# Designing an antibody Fv against the Vps27 VHS domain

The target is the VHS domain of vacuolar protein sorting-associated protein 27 from Mycosarcoma maydis: SEMLPVGSEDIALNLEICDQVRAKQVPAKQAMQVLKRRLSHKNPNVVLLALGLTDICIKNGGDHFLQQVASREFMDNLLSVLRNPAGVNNDVKNKALGLIQNWSQIAQAKPAHMSYITDIYQQLKSDDQFDF

The starting antibody Fv is: VH: QVQLVQSGAEVKKPGSSVKVSCKASGYRFNTFVISWVRQAPGQGLEWMGRIDLLLGTINYAQKFQGRVTITADKSTSTAYMELSSLRSEDTAVYYCAREPVIPGLFNYLLYWGQGTTVTVSS VL: QSVLTQPPSASGTPGQRVTISCSGSSSIMGRYGINWYQQLPGTAPKLLIYDNRKRRRGVPDRFSGSKSGTSASLAISGLQSEDEADYYCAAFDSSLVAWVFGGGIKLTVL

This is the structural model for those sequences.
């Protein structure tokens, strides 16, 4: 029932999935929504794998997928996952912050409609939530 | 940068209500967590409640449960705290304060409003 | 219910080092660490220290925080007259989703 294969550590398979998104063989929004749901998983290893696959797809899947990840739908969900009052797994937190920084830098070179993620990054910086 | 600007001083009679506003600057108001903290003259800081605008959750201090209502208006980027059935001991400065965007990383009250003096007297 | 306890006052002389204390239960002292706030007369509180020892950007390094067991401390070295203020420890209780403040310490610079 999943649109994308789940949790593969096979880099070649992950790149093939990202190529399908780049070629528009899998709708970018649908791929984003599958990954969004995986980020809410209780097992931090599932969340870490979903973050990694999201990153691979951004770097290999084309601007259509980046636009979906930079969206309010995806980013608000990621923030809500990280905003758990009971705390969040440190590896998930660190990976997500690093990816938000990297993704916002990529989005900065793109049209202004991707400003939501860069605005979030700037707010996190002003909140002293990065080490550099 | 983030600023929290509160409504002006109020003088109220016992038994009435007061509603204090806290207008936030910032392009991501819906991601804010706003707490309300009061301070009676010569006394310490007393937390009253918080609203997480992203998660939609509201938590109240037990002492104020039933008398305090915290709300927000996203269209004006303004949070509100209303305290009902006012008594003389509710005379205090009322502050709003903002947590970081990701409280689960480190939690602290990062930005504070200037405070709103509420005086309850007959 | 969670409580943070501070002595009501402390004093020091210019140039000296002063230590301000805060204590609480192990449950409140553990999850998010202790914050320290400075409140100058007539002003809103200002965050100095979070997570026991991390300084907010712009806070001089003569302010330092530490925690041992159920006790936390804020140390101010090179005490200056403008350090005369009320100092509050605070913690976030993750089980109640609530903030807890200590009673505050009035620091007098003699």

Binder residues are marked HC (heavy chain) or LC (light chain), and unmarked residues belong to the target. Numbering is sequential along each chain. All structures and binding outcomes here come from computation, and none has been measured.

The site is a hydrophobic patch formed by the helical residues L79, L82, I120 and L124. Its polar rim includes R83 in one loop, and D127, D128 and Q129 where a helix runs into another loop. Each design adds mutations to the best one so far, called the working design.

## The hydrophobic patch

Design 1 examines HC I102N/Y108N/L110Y. Originally, HC I102 lies against L79, L82 and L124, while HC Y108 and HC L110 contact D127. Predicted binding is greatly diminished, and the mutations are dropped. All three new residues contact Q129 instead. Replacing isoleucine with a polar amide among leucines is a likely cost, though the other mutations may contribute.

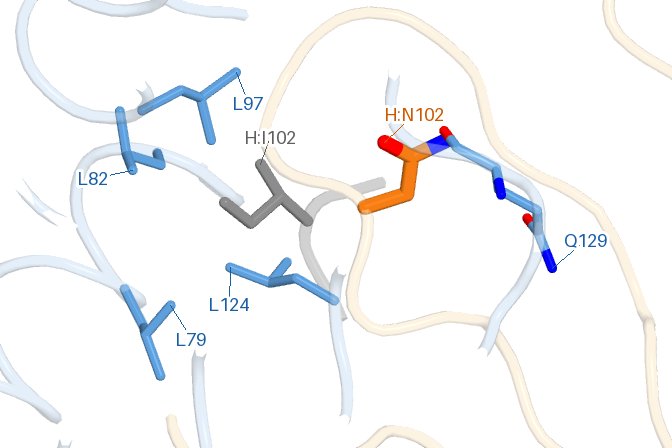
HC I102N near L79, L82, L124 and Q129, with the old side chain gray, the new one orange and target residues blue. The close-ups each come from a single predicted structure, whose polar contacts are dashed; only those that persist from model to model count as bonds in the text.

Design 2, HC D52L/L54D/V101H, alters a salt bridge to R83, a leucine lying on D76, L79, S80 and R83, and a valine against L79, Q123 and L124. The modelled interface becomes neither stronger nor weaker, so nothing is kept. The antibody adopts a different pose, with HC D54 near D119 and a backbone hydrogen bond between HC H101 and Q123. This says little about what the original pose tolerates.

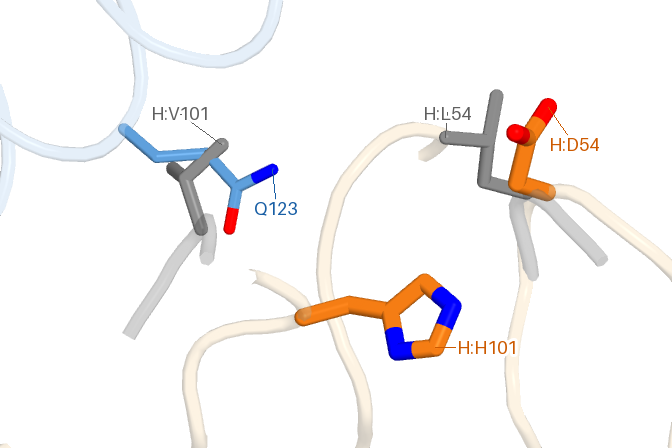
HC V101H and HC L54D with Q123, the old binder superimposed on the new pose.

## The flanks and centre of the site

Design 3 combines HC R28T/G104R with LC V97N. HC R28 forms a salt bridge with D119, HC G104 grazes L82, N84 and K93, and LC V97 rests on P85. The combination weakens predicted binding and is discarded. HC T28 hydrogen-bonds to D119, and LC N97 hardly reaches P85. HC R104 bonds to V88 and N90 but approaches K93, whose like charge may offset those gains.

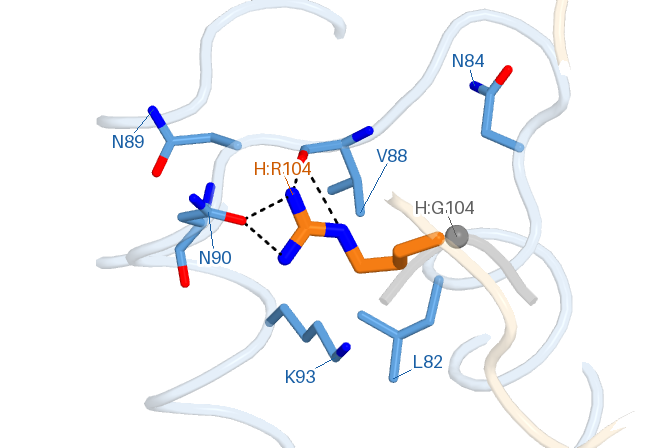
HC G104R beside V88, N90 and K93.

Design 4, HC R28I/L55D, replaces the arginine beside Y116, D119 and R72, and a leucine touching S80 and R83. Computed affinity stands about level with that of the working design, which is retained. HC I28 meets Y116, D119 and I120, while HC D55 makes no lasting contact. New packing and relief of repulsion from R72 may balance the losses.

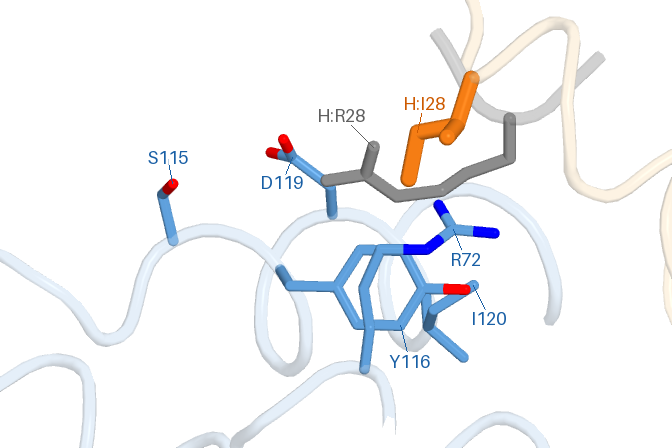
HC R28I among R72, Y116, D119 and I120.

Design 5 joins HC L55N/V101L to LC V97R. The old residues touch S80 and R83, the hydrophobic patch, and P85, respectively. Following these mutations, predicted binding is sharply reduced, and the set is rejected. No reliable pose emerges, so contacts cannot explain the loss.

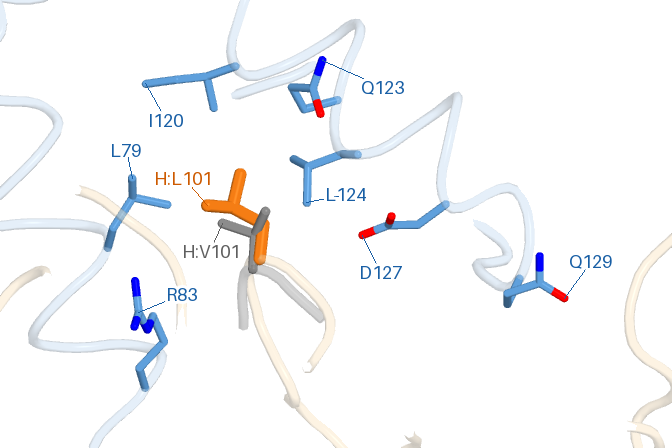
HC V101L with L79, R83, I120 and L124.

Design 6 examines HC R28I/F32Y with LC W99T. HC R28 pairs with D119, HC F32 only brushes R83 and Q123, and LC W99 has no stable target partner. Predicted binding is essentially unaffected, and the working design stands. HC I28 again meets Y116, D119 and I120, while HC Y32 remains marginal. The salt bridge to D119 appears replaceable.

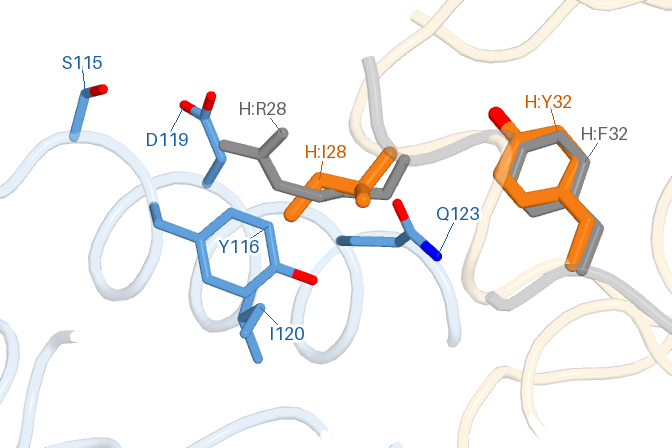
HC R28I/F32Y near Y116, D119, I120 and Q123.

## CDR-H3 along the polar rim

Design 7 is HC Y27T/P100D/G104M. HC Y27 touches D119, HC P100 lies against D127 and Q129, and HC G104 makes only glancing contact. Under these mutations, the modelled interface becomes weaker, and none is kept. HC T27 hydrogen-bonds to Q123, and HC M104 reaches K93, L97 and Q129. HC D100 bonds to Q129 but sits against D127, plausibly an unfavorable meeting of two acids.

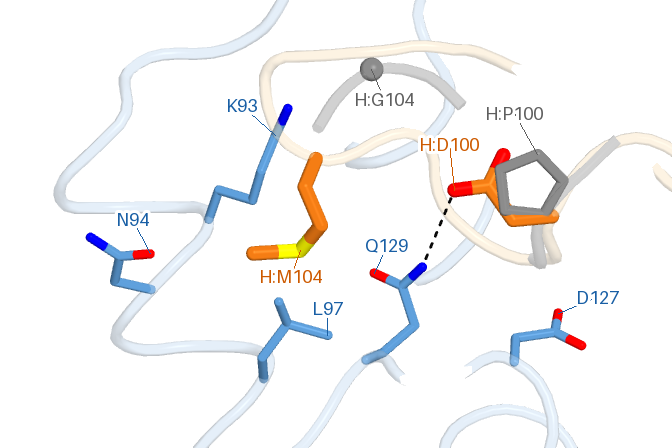
HC P100D/G104M with K93, L97, D127 and Q129, the old binder superimposed on the new pose.

Design 8 combines HC P100N/Y108N with LC R57Y. The proline rests on D127 and Q129, the tyrosine hydrogen-bonds to the D127 backbone, and the arginine skims D128. The set greatly weakens predicted binding and is dropped. HC N100 bonds to Q129, but HC N108 and HC V101 now lack hydrogen bonds to D127. Losing a rigid proline and a long tyrosine may unseat the loop.

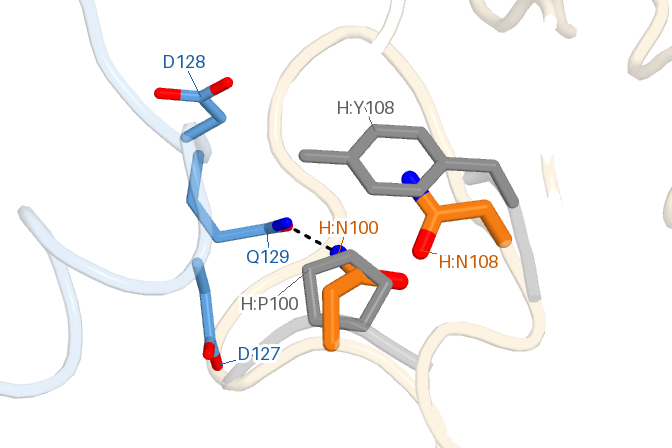
HC P100N/Y108N beside D127, D128 and Q129.

## The surface from R83 to L124

Design 9 is HC T31I/F32Y/V101L. HC T31 has a backbone hydrogen bond with R83, HC F32 is marginal, and HC V101 contacts L79, Q123 and L124. Predicted affinity stands above that of the working design, and all three mutations are carried forward. HC I31 keeps the bond, HC Y32 hydrogen-bonds to Q123 and D127, HC L101 reaches I120, and LC R56 gains a salt bridge to D128. Leucine may fill the patch better, but HC V101L and HC F32Y each appeared earlier without a gain, so context seems to matter.

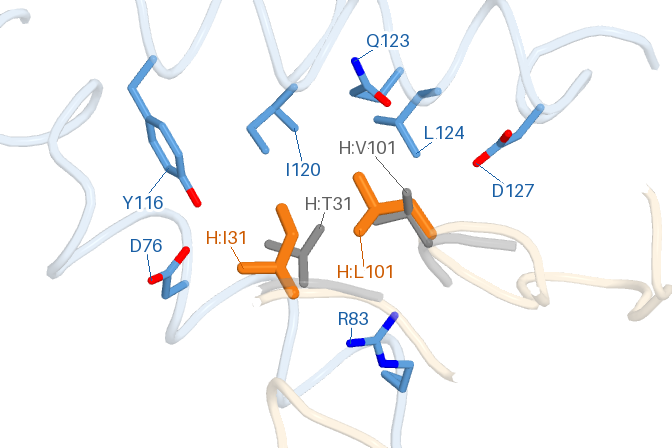
HC T31I/V101L near R83, Y116, I120 and L124.

Design 10, HC I31W/P100K/G104Q, changes residues that bond to R83, rest on D127 and graze K93, respectively. Following these mutations, expected binding is about the same, so design 9 remains the working design. The pose shifts: HC W31 spreads across Y116, D119, I120 and Q123, HC K100 pairs with D128, and HC Q104 meets K93. Losses, including the bond from HC Y32 to D127, may cancel these additions.

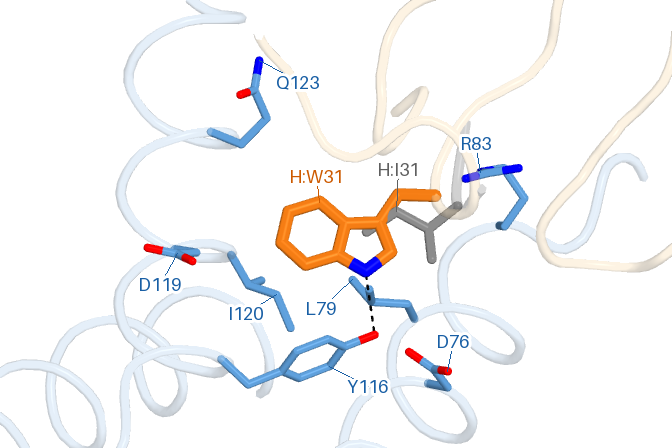
HC I31W with R83, Y116, D119, I120 and Q123.

Design 11 examines HC I58P/L101P with LC K54N. HC L101 sits on L79, I120 and L124, whereas HC I58 has no lasting contact and LC K54 just reaches D131. Predicted binding is greatly diminished, and the set is discarded. HC P101 still touches L124 but loses L79, I120 and the backbone bond with D127. Proline's short reach and missing amide hydrogen offer a likely explanation.

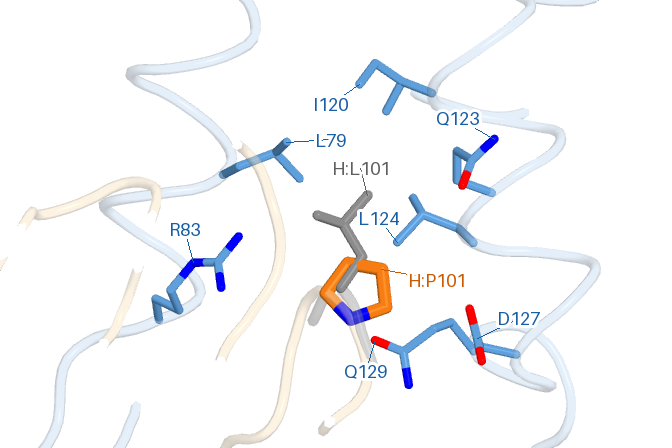
HC L101P among L79, I120, L124 and D127.

## The charged borders

Design 12 joins HC L54E to LC R56Y/R57K. HC L54 lies on D76, L79, S80 and R83, and both LC arginines form salt bridges with D128 in the working design. Under these mutations, the modelled interface becomes much weaker, and they are rejected. There is no dependable pose to interpret, although removing positive charge near D128 or adding an acid near D76 could contribute.

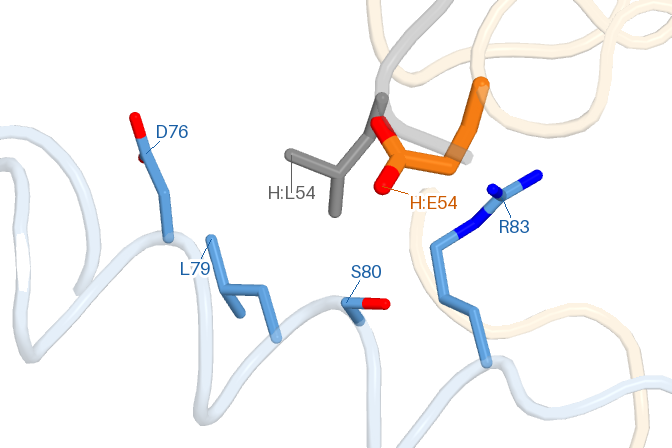
HC L54E beside D76, L79, S80 and R83.

Design 13 combines HC R28T/F106E with LC I28F. HC R28 pairs with D119 but lies near R72, HC F106 brushes D128 and Q129, and LC I28 has no stable contact. The combination strengthens predicted binding and becomes the working design. HC T28 hydrogen-bonds to Q123, HC E106 forms a salt bridge with K93, and LC F28 stays off the target. Better charge matching is a plausible reason, but HC R28T also appeared in the weaker design 3 and cannot take the credit alone.

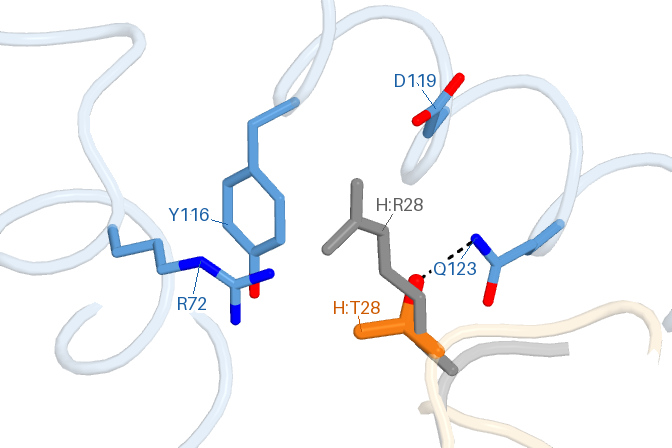
HC R28T with R72, Y116, D119 and Q123.

Design 14 combines HC V33D/L110Y with LC R56A. HC V33 touches R83, HC L110 touches D127, and LC R56 holds D128 and the S126 backbone. Computed affinity stands far below that of the working design, so nothing is kept. HC D33 gains a salt bridge to R83, but HC L54 and HC L55 lose their packing there. HC Y110 leaves D127, and LC A56 scarcely reaches D128. Together these losses probably outweigh the new ion pair.

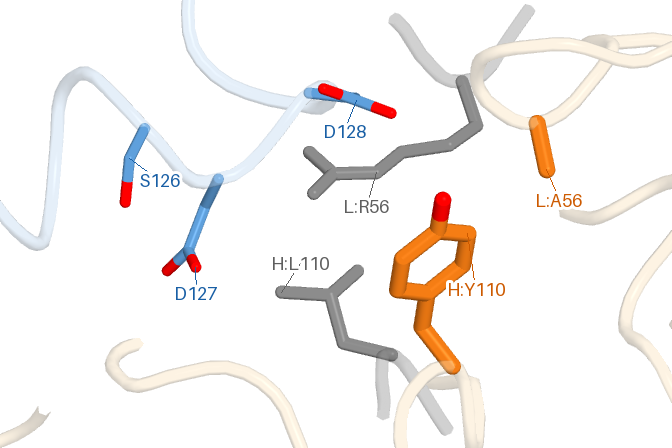
LC R56A and HC L110Y near S126, D127 and D128.

## The loop from R83 to G87

Design 15 is HC P103V/L105P. HC P103 rests on R83, while HC L105 only grazes G87. Following these mutations, predicted binding is enhanced, and both are carried forward. HC V103 adds a backbone hydrogen bond with N84, and HC P105 lies against P85, A86 and G87. LC F92 and LC S94 also meet P85, suggesting a closer fit around this target loop.

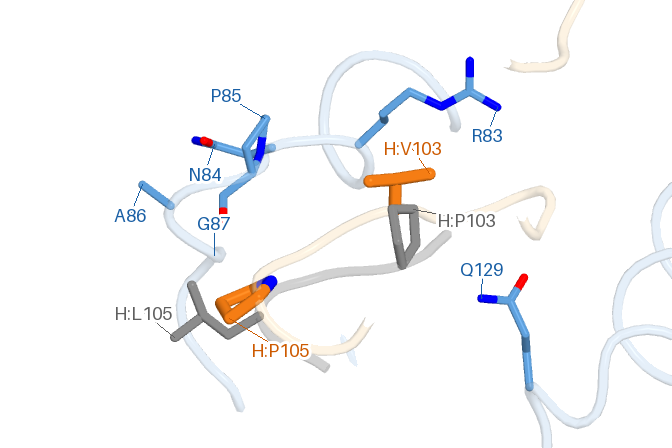
HC P103V/L105P along R83, N84, P85, A86 and G87.

Design 16 examines HC V103P with LC R53N. The valine contacts R83 and N84, and the arginine has no stable target partner. Predicted binding is essentially unaffected, and the working design stands. HC P103 keeps R83 but lacks the N84 bond. HC P105 loses A86 and G87, while HC I102 regains L79 and HC E106 pairs with K93. The tolerated reversion suggests that HC L105P matters more in design 15, although the accompanying LC mutation leaves some doubt.

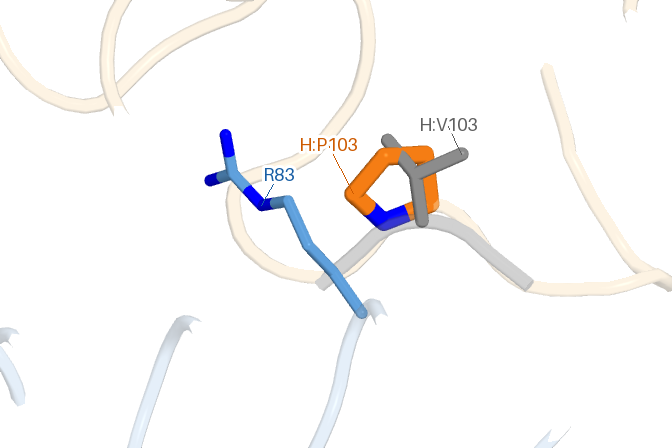
HC V103P beside R83.

## The whole interface

Design 15 is the best overall, with predicted binding far better than at the start. It carries HC R28T/T31I/F32Y/V101L/P103V/L105P/F106E and LC I28F.

Its sequence is: VH: QVQLVQSGAEVKKPGSSVKVSCKASGYTFNIYVISWVRQAPGQGLEWMGRIDLLLGTINYAQKFQGRVTITADKSTSTAYMELSSLRSEDTAVYYCAREPLIVGPENYLLYWGQGTTVTVSS VL: QSVLTQPPSASGTPGQRVTISCSGSSSFMGRYGINWYQQLPGTAPKLLIYDNRKRRRGVPDRFSGSKSGTSASLAISGLQSEDEADYYCAAFDSSLVAWVFGGGIKLTVL

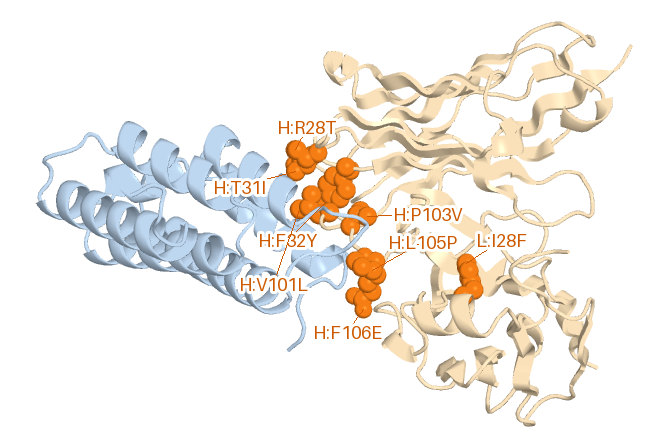
The final complex, with the target pale blue, the binder pale orange and side chains that differ from the start as orange spheres.

The predictions favor aliphatic side chains at HC 101 and HC 102, here leucine and isoleucine, covering L79, L82, L97, I120 and L124 while keeping backbone hydrogen bonds with R83, D127 and Q129. In the preferred pose, HC D52 pairs with R83, which is flanked by nonpolar HC V33, HC L54 and HC L55. Proline at HC 105 fits the neighboring loop.

Along the rim, the predictions favor hydroxyl groups at HC 28, HC 32 and HC 108 for Q123 and D127, and arginines at HC 98, LC 56 and LC 57 facing D127 and D128.

They disfavor designs with a polar residue at HC 102, proline at HC 101, asparagine at HC 108, tyrosine at HC 110, aspartate or asparagine at HC 100, or loss of LC R56. Because these mutations come in groups, each warning is an inference. In general, added contacts at the edge seem worthwhile only when the hydrophobic centre and the hold on D127 and D128 survive.